Substitutions in a minibinder against a Thermosynechococcus DUF4351 protein

The target was the DUF4351 domain-containing protein from Thermosynechococcus.

Target sequence: AREEGLQQGLQQGLQQGLQQGLQQGLQEGEVLVVLRLLRRRFGSVPRELEECIRHLSPNQIEALAEALLDFTDLEEVFAWLNRSA

Starting binder sequence: MSKEELKKLVRETLKEFRKETEEQAKELLEEISSSKVPVKEIREILNKYGLGGNDNYPPPFIFVTFIIEALASKLFKKLLKILNQ

Predicted structure:
């Protein structure tokens, strides 16, 4: 009974932590992919631009991924971020 | 394929990534719960990966990171094909 209580508490903590880590990890995973796409297309990505992208909401990062089709250079990415921020 | 159709494909690809990641994370949680892993073994697993005392990387985050890394490479390749249309 005592071990069963500890087991249940640990499983609840894992469940809550997994759900929280999933939300953070999904956002971070999308950021990673967008940054790799930008590097592939434009070469390097300035640290300032990377930091801006890391702070986007999930909806904003998805909108950025769609907008990649419209960009011809990195200045357009900065301009897009300034309008969306 | 028109630019609007490509943007829709990007959006759908991102939604699939989110759903697949959530499904694999849910399967992991169910496996942990159904196996009834003893508290001692759970603590040892967390300590083995250095997760027991790291507040910046809570224990469940590392499991999601493995899922995200596997799926992010797949997502990157799909989006790269779309962007090269």
């Amino acid at each position: 009974a005592r071990e069963e209580g500890l087991q249940q508490g640990l499983q609840q903590g894992l469940q809550q932590g997994l759900q929280q880590g999933l939300q953070q990890g999904l956002q971070e995973g999308e950021v990673l992919v967008v940054l790799r796409l930008l590097r592939r297309r434009f070469g390097s990505v300035p640290r300032e631009l990377e930091e801006c992208i890391r702070h986007l909401s999930p909806n904003q990062i998805e909108a950025l991924a769609e907008a990649l089709l419209d960009f011809t250079d990195l200045e357009e990415v900065f301009a897009w971020l300034n309008r969306s921020a | 394929m028109s630019k609007e159709e490509l943007k829709k494909l990007v959006r759908e690809t991102l939604k699939e990534f989110r759903k697949e990641t959530e499904e694999q994370a849910k399967e992991l949680l169910e496996e942990i719960s159904s196996s009834k892993v003893p508290v001692k073994e759970i603590r040892e697993i967390l300590n083995k990966y250095g997760l027991g005392g790291n507040d910046n990387y809570p224990p469940p985050f590392i499991f999601v990171t493995f899922i995200i890394e596997a799926l992010a490479s797949k997502l990157f390749k799909k989006l790269l094909k779309i962007l090269n249309q």

All structures and effects on binding described here were computed by a prediction model, and none was measured in the laboratory.

Trial 1 introduced A72K/F76Y into the starting binder, and predicted binding was greatly improved. In the binder's third helix, Tyr76 lay against target Val33, Arg36 and Leu37, as Phe76 had. Ala72 had only grazed target Val33, while Lys72 grazed Leu32 as well. Elsewhere, binder Leu14 gained contact with target Glu30. A ring with a polar tip may suit a hydrophobic patch bordered by arginine, but the contacts changed too little to explain so large a gain or assign it to either substitution. This variant became the reference, the design on which further substitutions were made and judged.

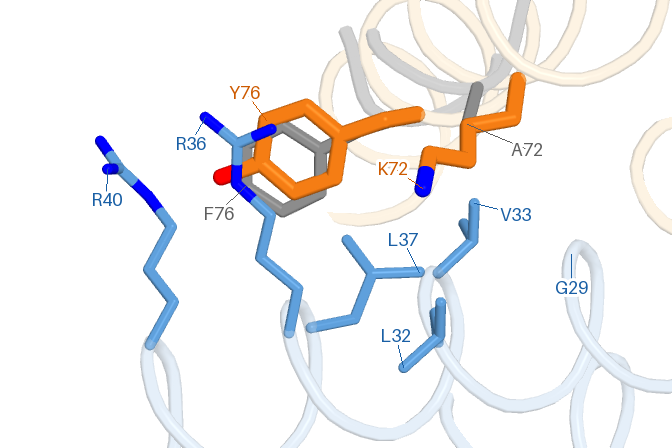
A72K/F76Y near target Leu32, Val33, Arg36 and Leu37, with old side chains in gray, new ones in orange and target residues in blue. Dashes in these pictures mark polar contacts in a single prediction; the text follows the consensus of the predictions, so the two can differ.

In trial 2, L14N was strongly disfavored by the calculation. Leu14, in the binder's first helix, had rested against target Glu30 and Glu62, whereas the variant could not be placed reliably on the target. Although those neighbors are charged, their carbon stems probably make better partners for a hydrophobic side chain than for a small polar amide.

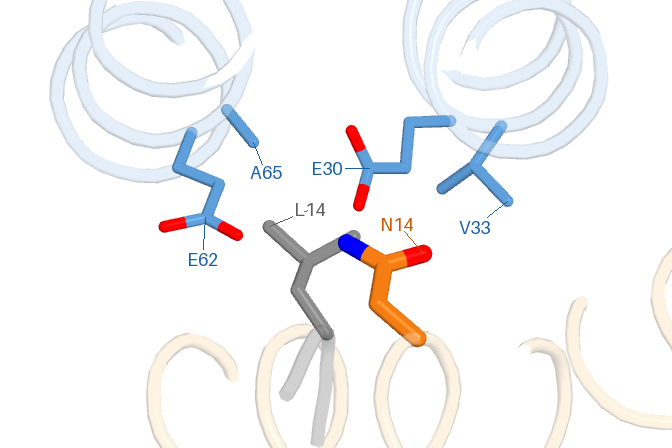
L14N beside target Glu30, Val33, Glu62 and Ala65.

Trial 3 tested V10I, which improved predicted binding. Val10, in the binder's first helix, had touched target Ala65 and Glu66. Ile10 kept both and also reached Leu69, suggesting that its extra carbon filled available hydrophobic space. Binder Arg11 gained contact with target Glu62, and binder Arg18 formed a hydrogen bond to the backbone of target Pro58. V10I was carried into the reference.

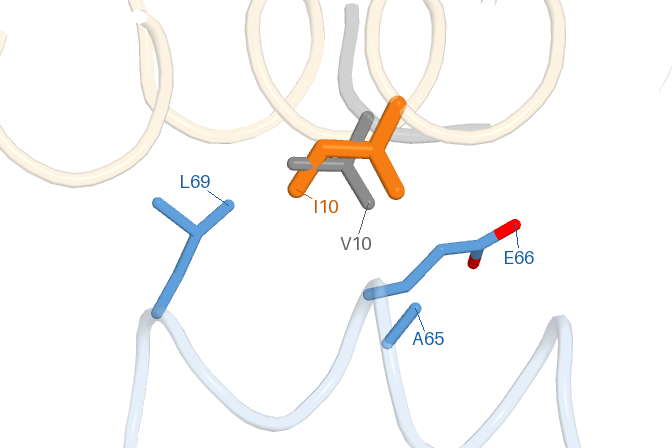
V10I with target Ala65, Glu66 and Leu69.

With L29Q/Y76R in trial 4, predicted binding was sharply reduced, and no dependable binding arrangement emerged. Leu29 of the binder's first helix had met target Leu14, Gln15 and Leu18, while Tyr76 had covered target Val33, Arg36 and Leu37. Both substitutions put more polar groups at largely hydrophobic sites, and Arg76 might also have been repelled by target Arg36. Either could account for the loss.

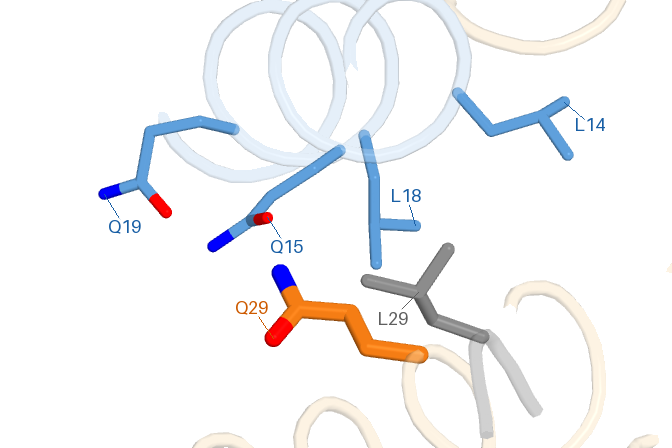
L29Q near target Leu14, Gln15 and Leu18, with the variant overlaid on the earlier design's pose.

The calculation strongly disfavored R11Q/P38I in trial 5, leaving the binder's position uncertain. Arg11, in its first helix, had contacted target Glu62 and formed a salt bridge with Glu66, a charge pairing that glutamine cannot supply. Binder Pro38 had no consistent target contact, but its rigid ring may have shaped the loop in which it sat. The two effects were not separated.

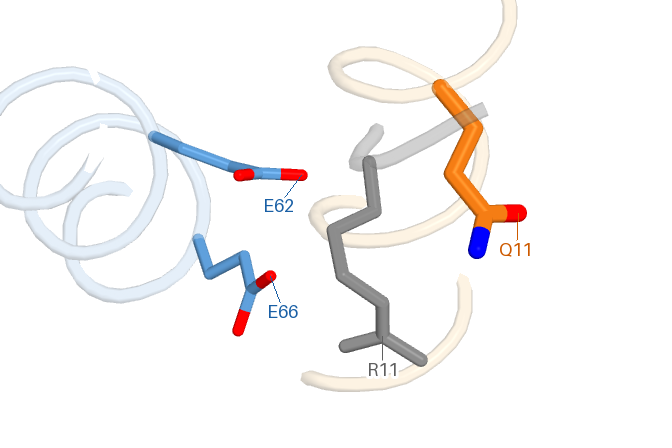
R11Q beside target Glu62 and Glu66, with the variant superposed on the earlier design's pose.

Trial 6 combined I10A/F17I and greatly reduced predicted binding. In the binder's first helix, Ile10 had contacted target Ala65, Glu66 and Leu69, and Phe17 had lain against target Leu26 and Glu30. The variant gave no trustworthy complex. Both side chains became smaller, so lost packing is a plausible cause, though the share of each is unknown.

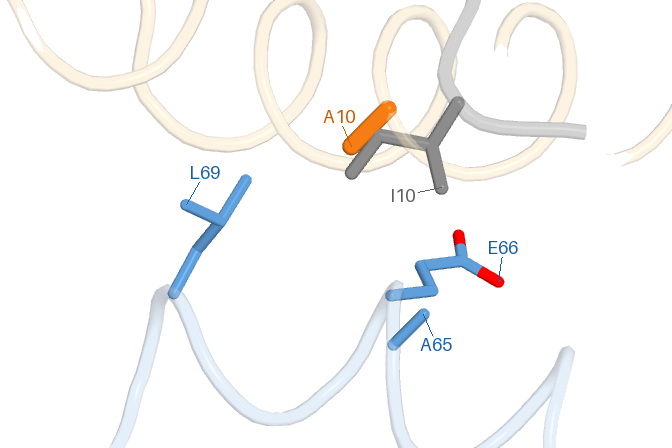
I10A facing target Ala65, Glu66 and Leu69.

Predicted binding was essentially unchanged by F61Y/V64I in trial 7. In the binder's third helix, Phe61 had sat against target Gly21, whereas Tyr61 only brushed target Leu18. Ile64 retained the valine's contacts with target Leu18 and Leu22 but not Gly21, and binder Val39 lost contact with target Leu10. This region appeared to accommodate the conservative pair without benefit, and the reference was kept.

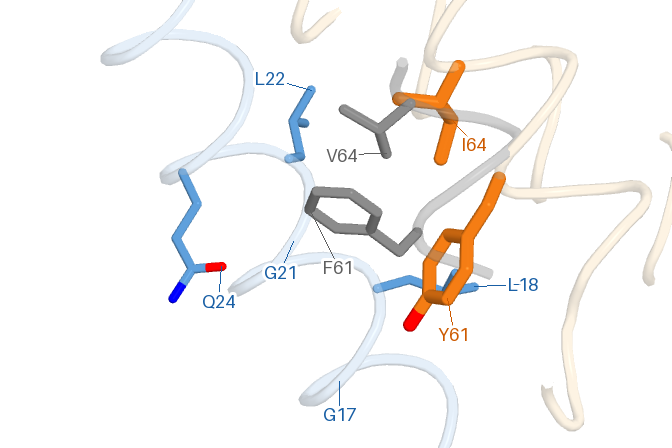
F61Y/V64I near target Leu18, Gly21 and Leu22.

In trial 8, R18G/E22Q was heavily disfavored, and the calculation did not settle on a binding mode. Arg18, in the binder's first helix, had formed salt bridges with target Glu30 and Glu62 and a hydrogen bond to the Pro58 backbone. Binder Glu22 had touched target Leu22. Glycine can make none of the arginine's side-chain interactions and tends to destabilize helices, which offers a likely explanation, although E22Q may have contributed.

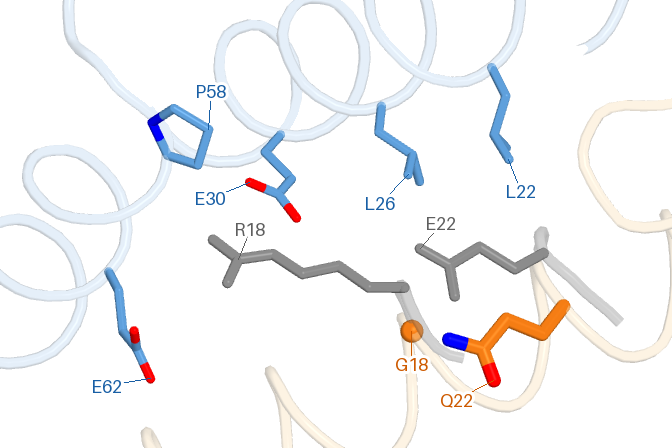
R18G/E22Q with target Leu22, Glu30, Pro58 and Glu62, the variant being overlaid on the earlier design's pose.

L80D, in trial 9, caused a large reduction in predicted binding. Leu80 of the binder's third helix had nestled against target Leu37 and Arg40, and the variant had no reliable placement. Aspartate could in principle pair with that arginine, but losing hydrophobic contact and placing a charge beside target Leu37 apparently cost more.

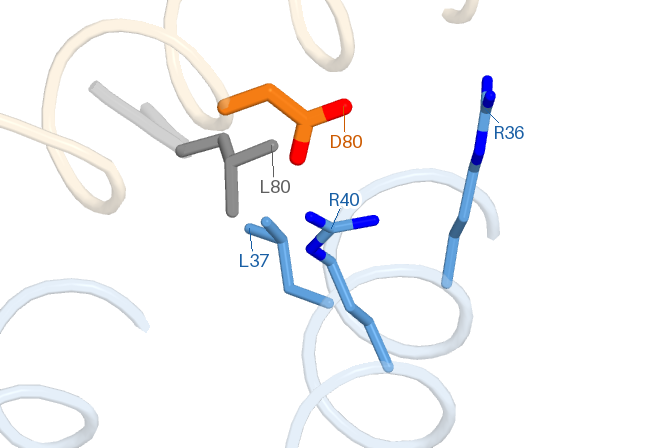
L80D near target Arg36, Leu37 and Arg40, with the variant set onto the earlier design's pose.

Trial 10 made S33H/Y76W, a pair strongly disfavored by the calculation. Ser33, in the binder's first helix, had touched target Gln11, and Tyr76 had occupied the patch formed by target Val33, Arg36 and Leu37. The new complex was too uncertain for contacts to be assigned. Both replacements were bulkier and may have crowded their sites, so tryptophan alone could not be blamed.

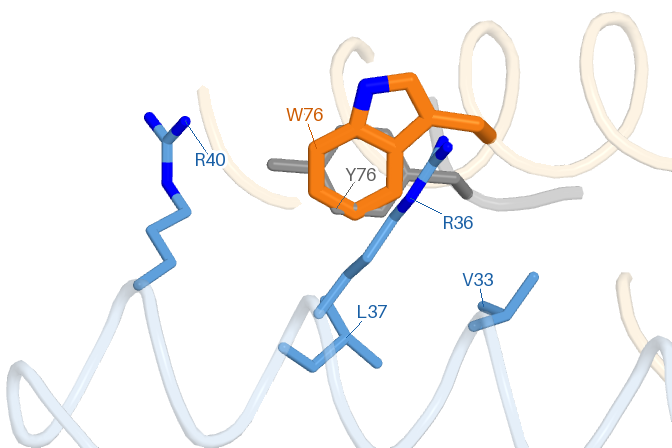
Y76W with target Val33, Arg36, Leu37 and Arg40.

In trial 11, E31K left predicted binding about the same. Neither glutamate nor lysine at this position in the binder's first helix made a persistent target contact, which probably explains why reversing the charge mattered so little. The substitution was not retained.

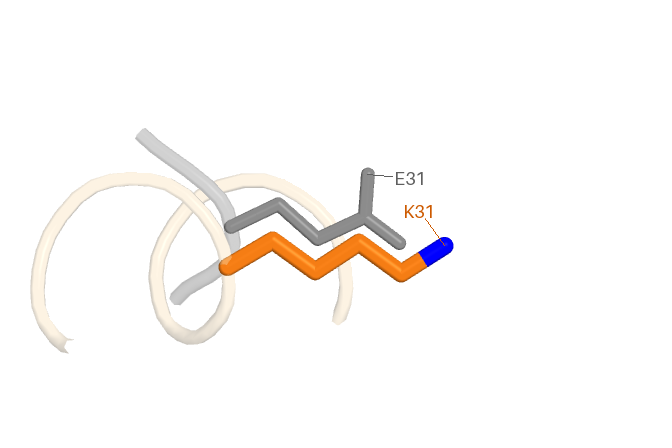
E31K on the binder, with no target residue near enough to be shown.

V37N, in trial 12, was neither favored nor disfavored to any clear degree. Binder Val37 lay in a loop and, despite a backbone hydrogen bond to target Gln7 in the starting design, had no stable target contact in the reference. Asn37 had none either, consistent with a side chain that contributed little to the interface. The reference stayed as it was.

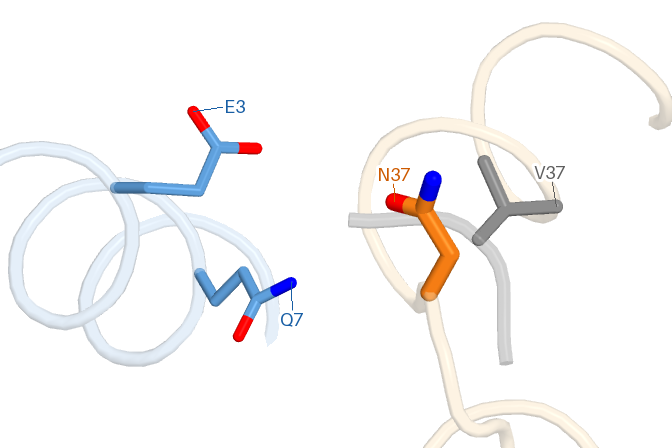
V37N near target Glu3 and Gln7, with the old binder overlaid on the new pose.

Trial 13 tested R18N, and predicted binding was reduced. Binder Asn18 touched target Leu26 but lacked the arginine's salt bridges to target Glu30 and Glu62 and its hydrogen bond to Pro58. Binder Lys72 settled against target Val33, while binder Arg11 and Thr21 lost contact with target Glu62 and Leu22, respectively. This single substitution supported the reading of trial 8: a long, positive side chain seems to suit the space between the two target glutamates.

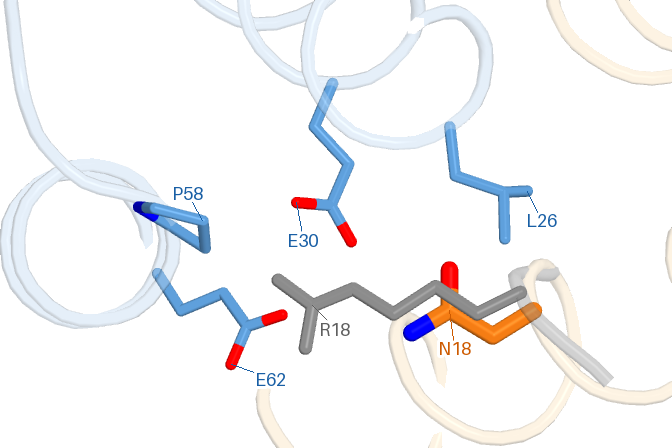
R18N among target Leu26, Glu30, Pro58 and Glu62.

The calculation disfavored V64F/I68T in trial 14. In the binder's third helix, Val64 had contacted target Leu18, Gly21 and Leu22, whereas Phe64 met only Gly21 and Gly25. Thr68 did not maintain the isoleucine's contact with target Gly25, and binder Leu29 and Pro60 both lost target Leu14. Glycines let helices approach closely, so the large ring may have disturbed a snug fit, while the smaller, more polar threonine may have weakened it further.

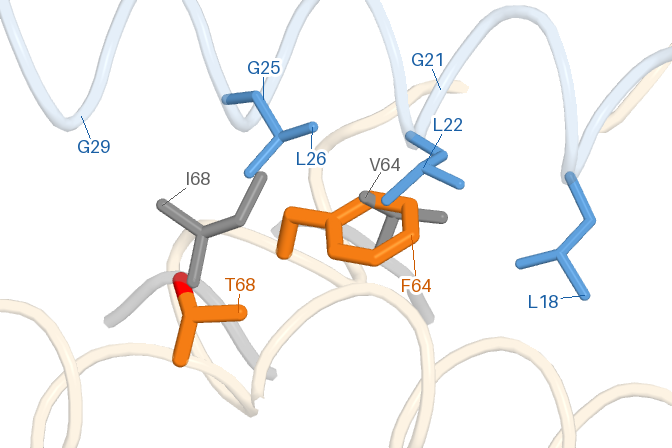
V64F/I68T along target Leu18, Gly21, Leu22 and Gly25.

In trial 15, V39L/V64M reduced predicted binding by a wide margin. Val39, in the binder's second helix, had touched target Leu6 and Leu10, but Leu39 made no lasting contact. Met64 kept only target Gly21. Binder Arg11 also lost target Glu62, and binder Arg18 its hydrogen bond to target Pro58. Like phenylalanine, methionine at position 64 lost the leucine contacts that valine and isoleucine made, suggesting a preference for compact, beta-branched residues, although this position was never changed alone.

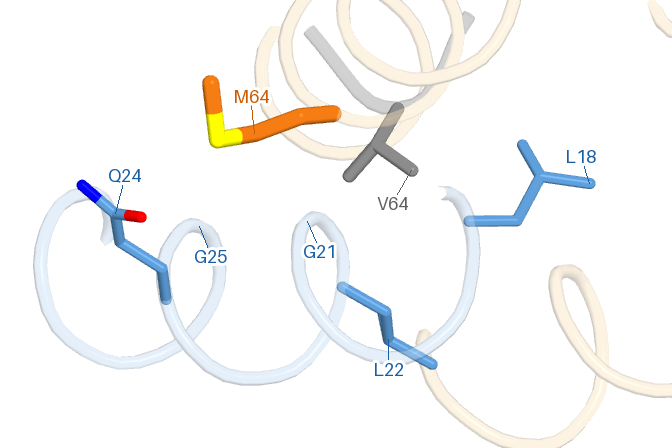
V64M beside target Leu18, Gly21, Leu22 and Gly25.

A25D/V39A was strongly disfavored in trial 16, and no credible complex resulted. Ala25, in the binder's first helix, had faced target Leu22, so aspartate would probably have brought a charge against a hydrophobic surface. Alanine at binder position 39 may also have been too short to reach target Leu6 and Leu10 as valine had.

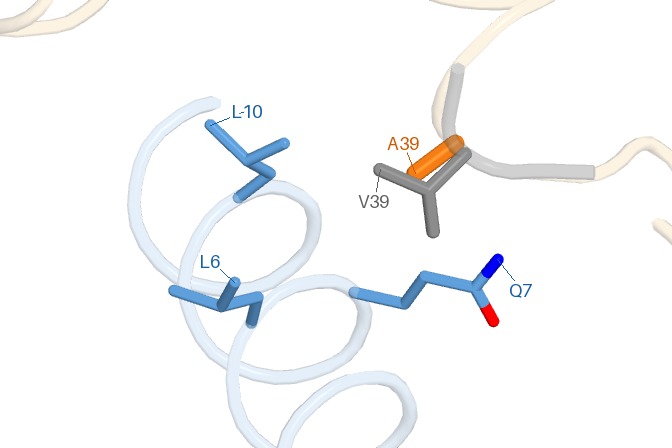
V39A with target Leu6, Gln7 and Leu10.

Predicted binding was greatly reduced by T21H/I68F in trial 17. Thr21 of the binder's first helix had contacted target Leu22 and Leu26, and Ile68 of its third helix had lain over target Gly25. The variant could not be positioned with confidence. Either new ring may have been too large for the space around this closely held target helix.

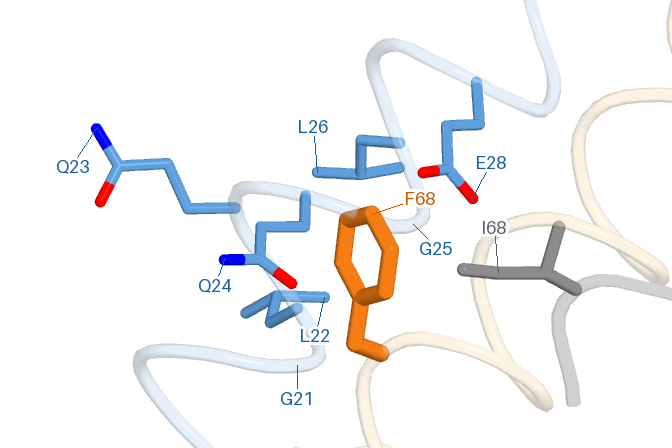
I68F near target Leu22, Gly25 and Leu26, with the variant superposed on the earlier design's pose.

Trial 18 introduced L14F/S73E, which the calculation favored. Binder Phe14 kept the leucine's contacts with target Glu30 and Glu62 and extended to Ile61 and Ala65. In the binder's third helix, Ser73 had made no regular target contact, whereas Glu73 formed a salt bridge with target Arg36. Binder Thr21 lost contact with target Leu22. Fuller hydrophobic packing, the new charge pair or both could explain the gain, and both substitutions were retained.

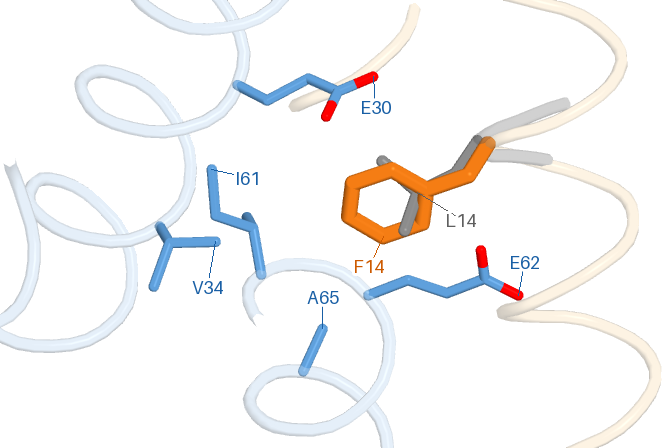
L14F among target Glu30, Val34, Ile61, Glu62 and Ala65.

The best design overall was that of trial 18, carrying V10I/L14F/A72K/S73E/F76Y. Its predicted binding was greatly improved over the starting design, and its interface was modelled with confidence.

Final binder sequence: MSKEELKKLIRETFKEFRKETEEQAKELLEEISSSKVPVKEIREILNKYGLGGNDNYPPPFIFVTFIIEALKEKLYKKLLKILNQ

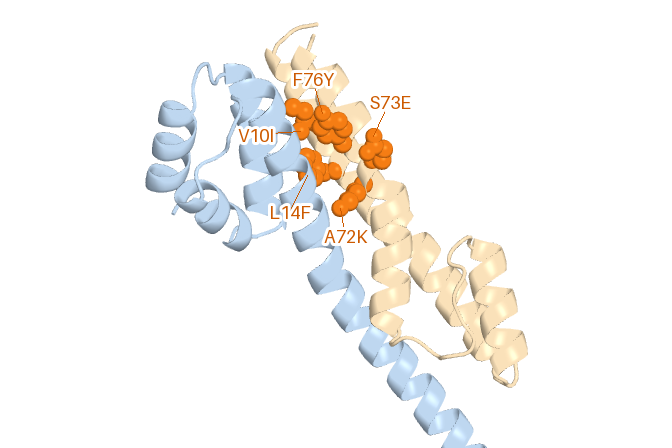
The whole final complex, with the target in pale blue, the binder in pale orange and side chains that differ from the start as orange spheres.

Taken together, the predictions favored a binder whose first and third helices covered the target's hydrophobic surfaces with closely sized side chains. In the first helix, that meant isoleucine at position 10, reaching target Leu69, and a large hydrophobic residue at 14, with Phe17, Thr21, Ala25 and Leu29 following the target's leucine-rich helix. In the third, it meant valine or isoleucine at 64 and isoleucine at 68 opposite target Gly21 and Gly25, and tyrosine at 76 and leucine at 80 around target Leu37. They also favored complementary charges: binder Arg18 between target Glu30 and Glu62, binder Arg11 beside target Glu66, and binder Glu73 beside target Arg36.

Single substitutions supported the preferences at binder positions 10, 14, 18 and 80, while the rest, including any benefit from Phe14 or Lys72, rested on paired changes. The predictions argued against a small polar residue at 14, a negative charge at 80 and a short neutral residue at 18. Less certainly, they argued against polar replacements at 25 and 29, shrinking 10 and 17, replacing Val39, and adding long or bulky side chains at 21, 64, 68 and 76.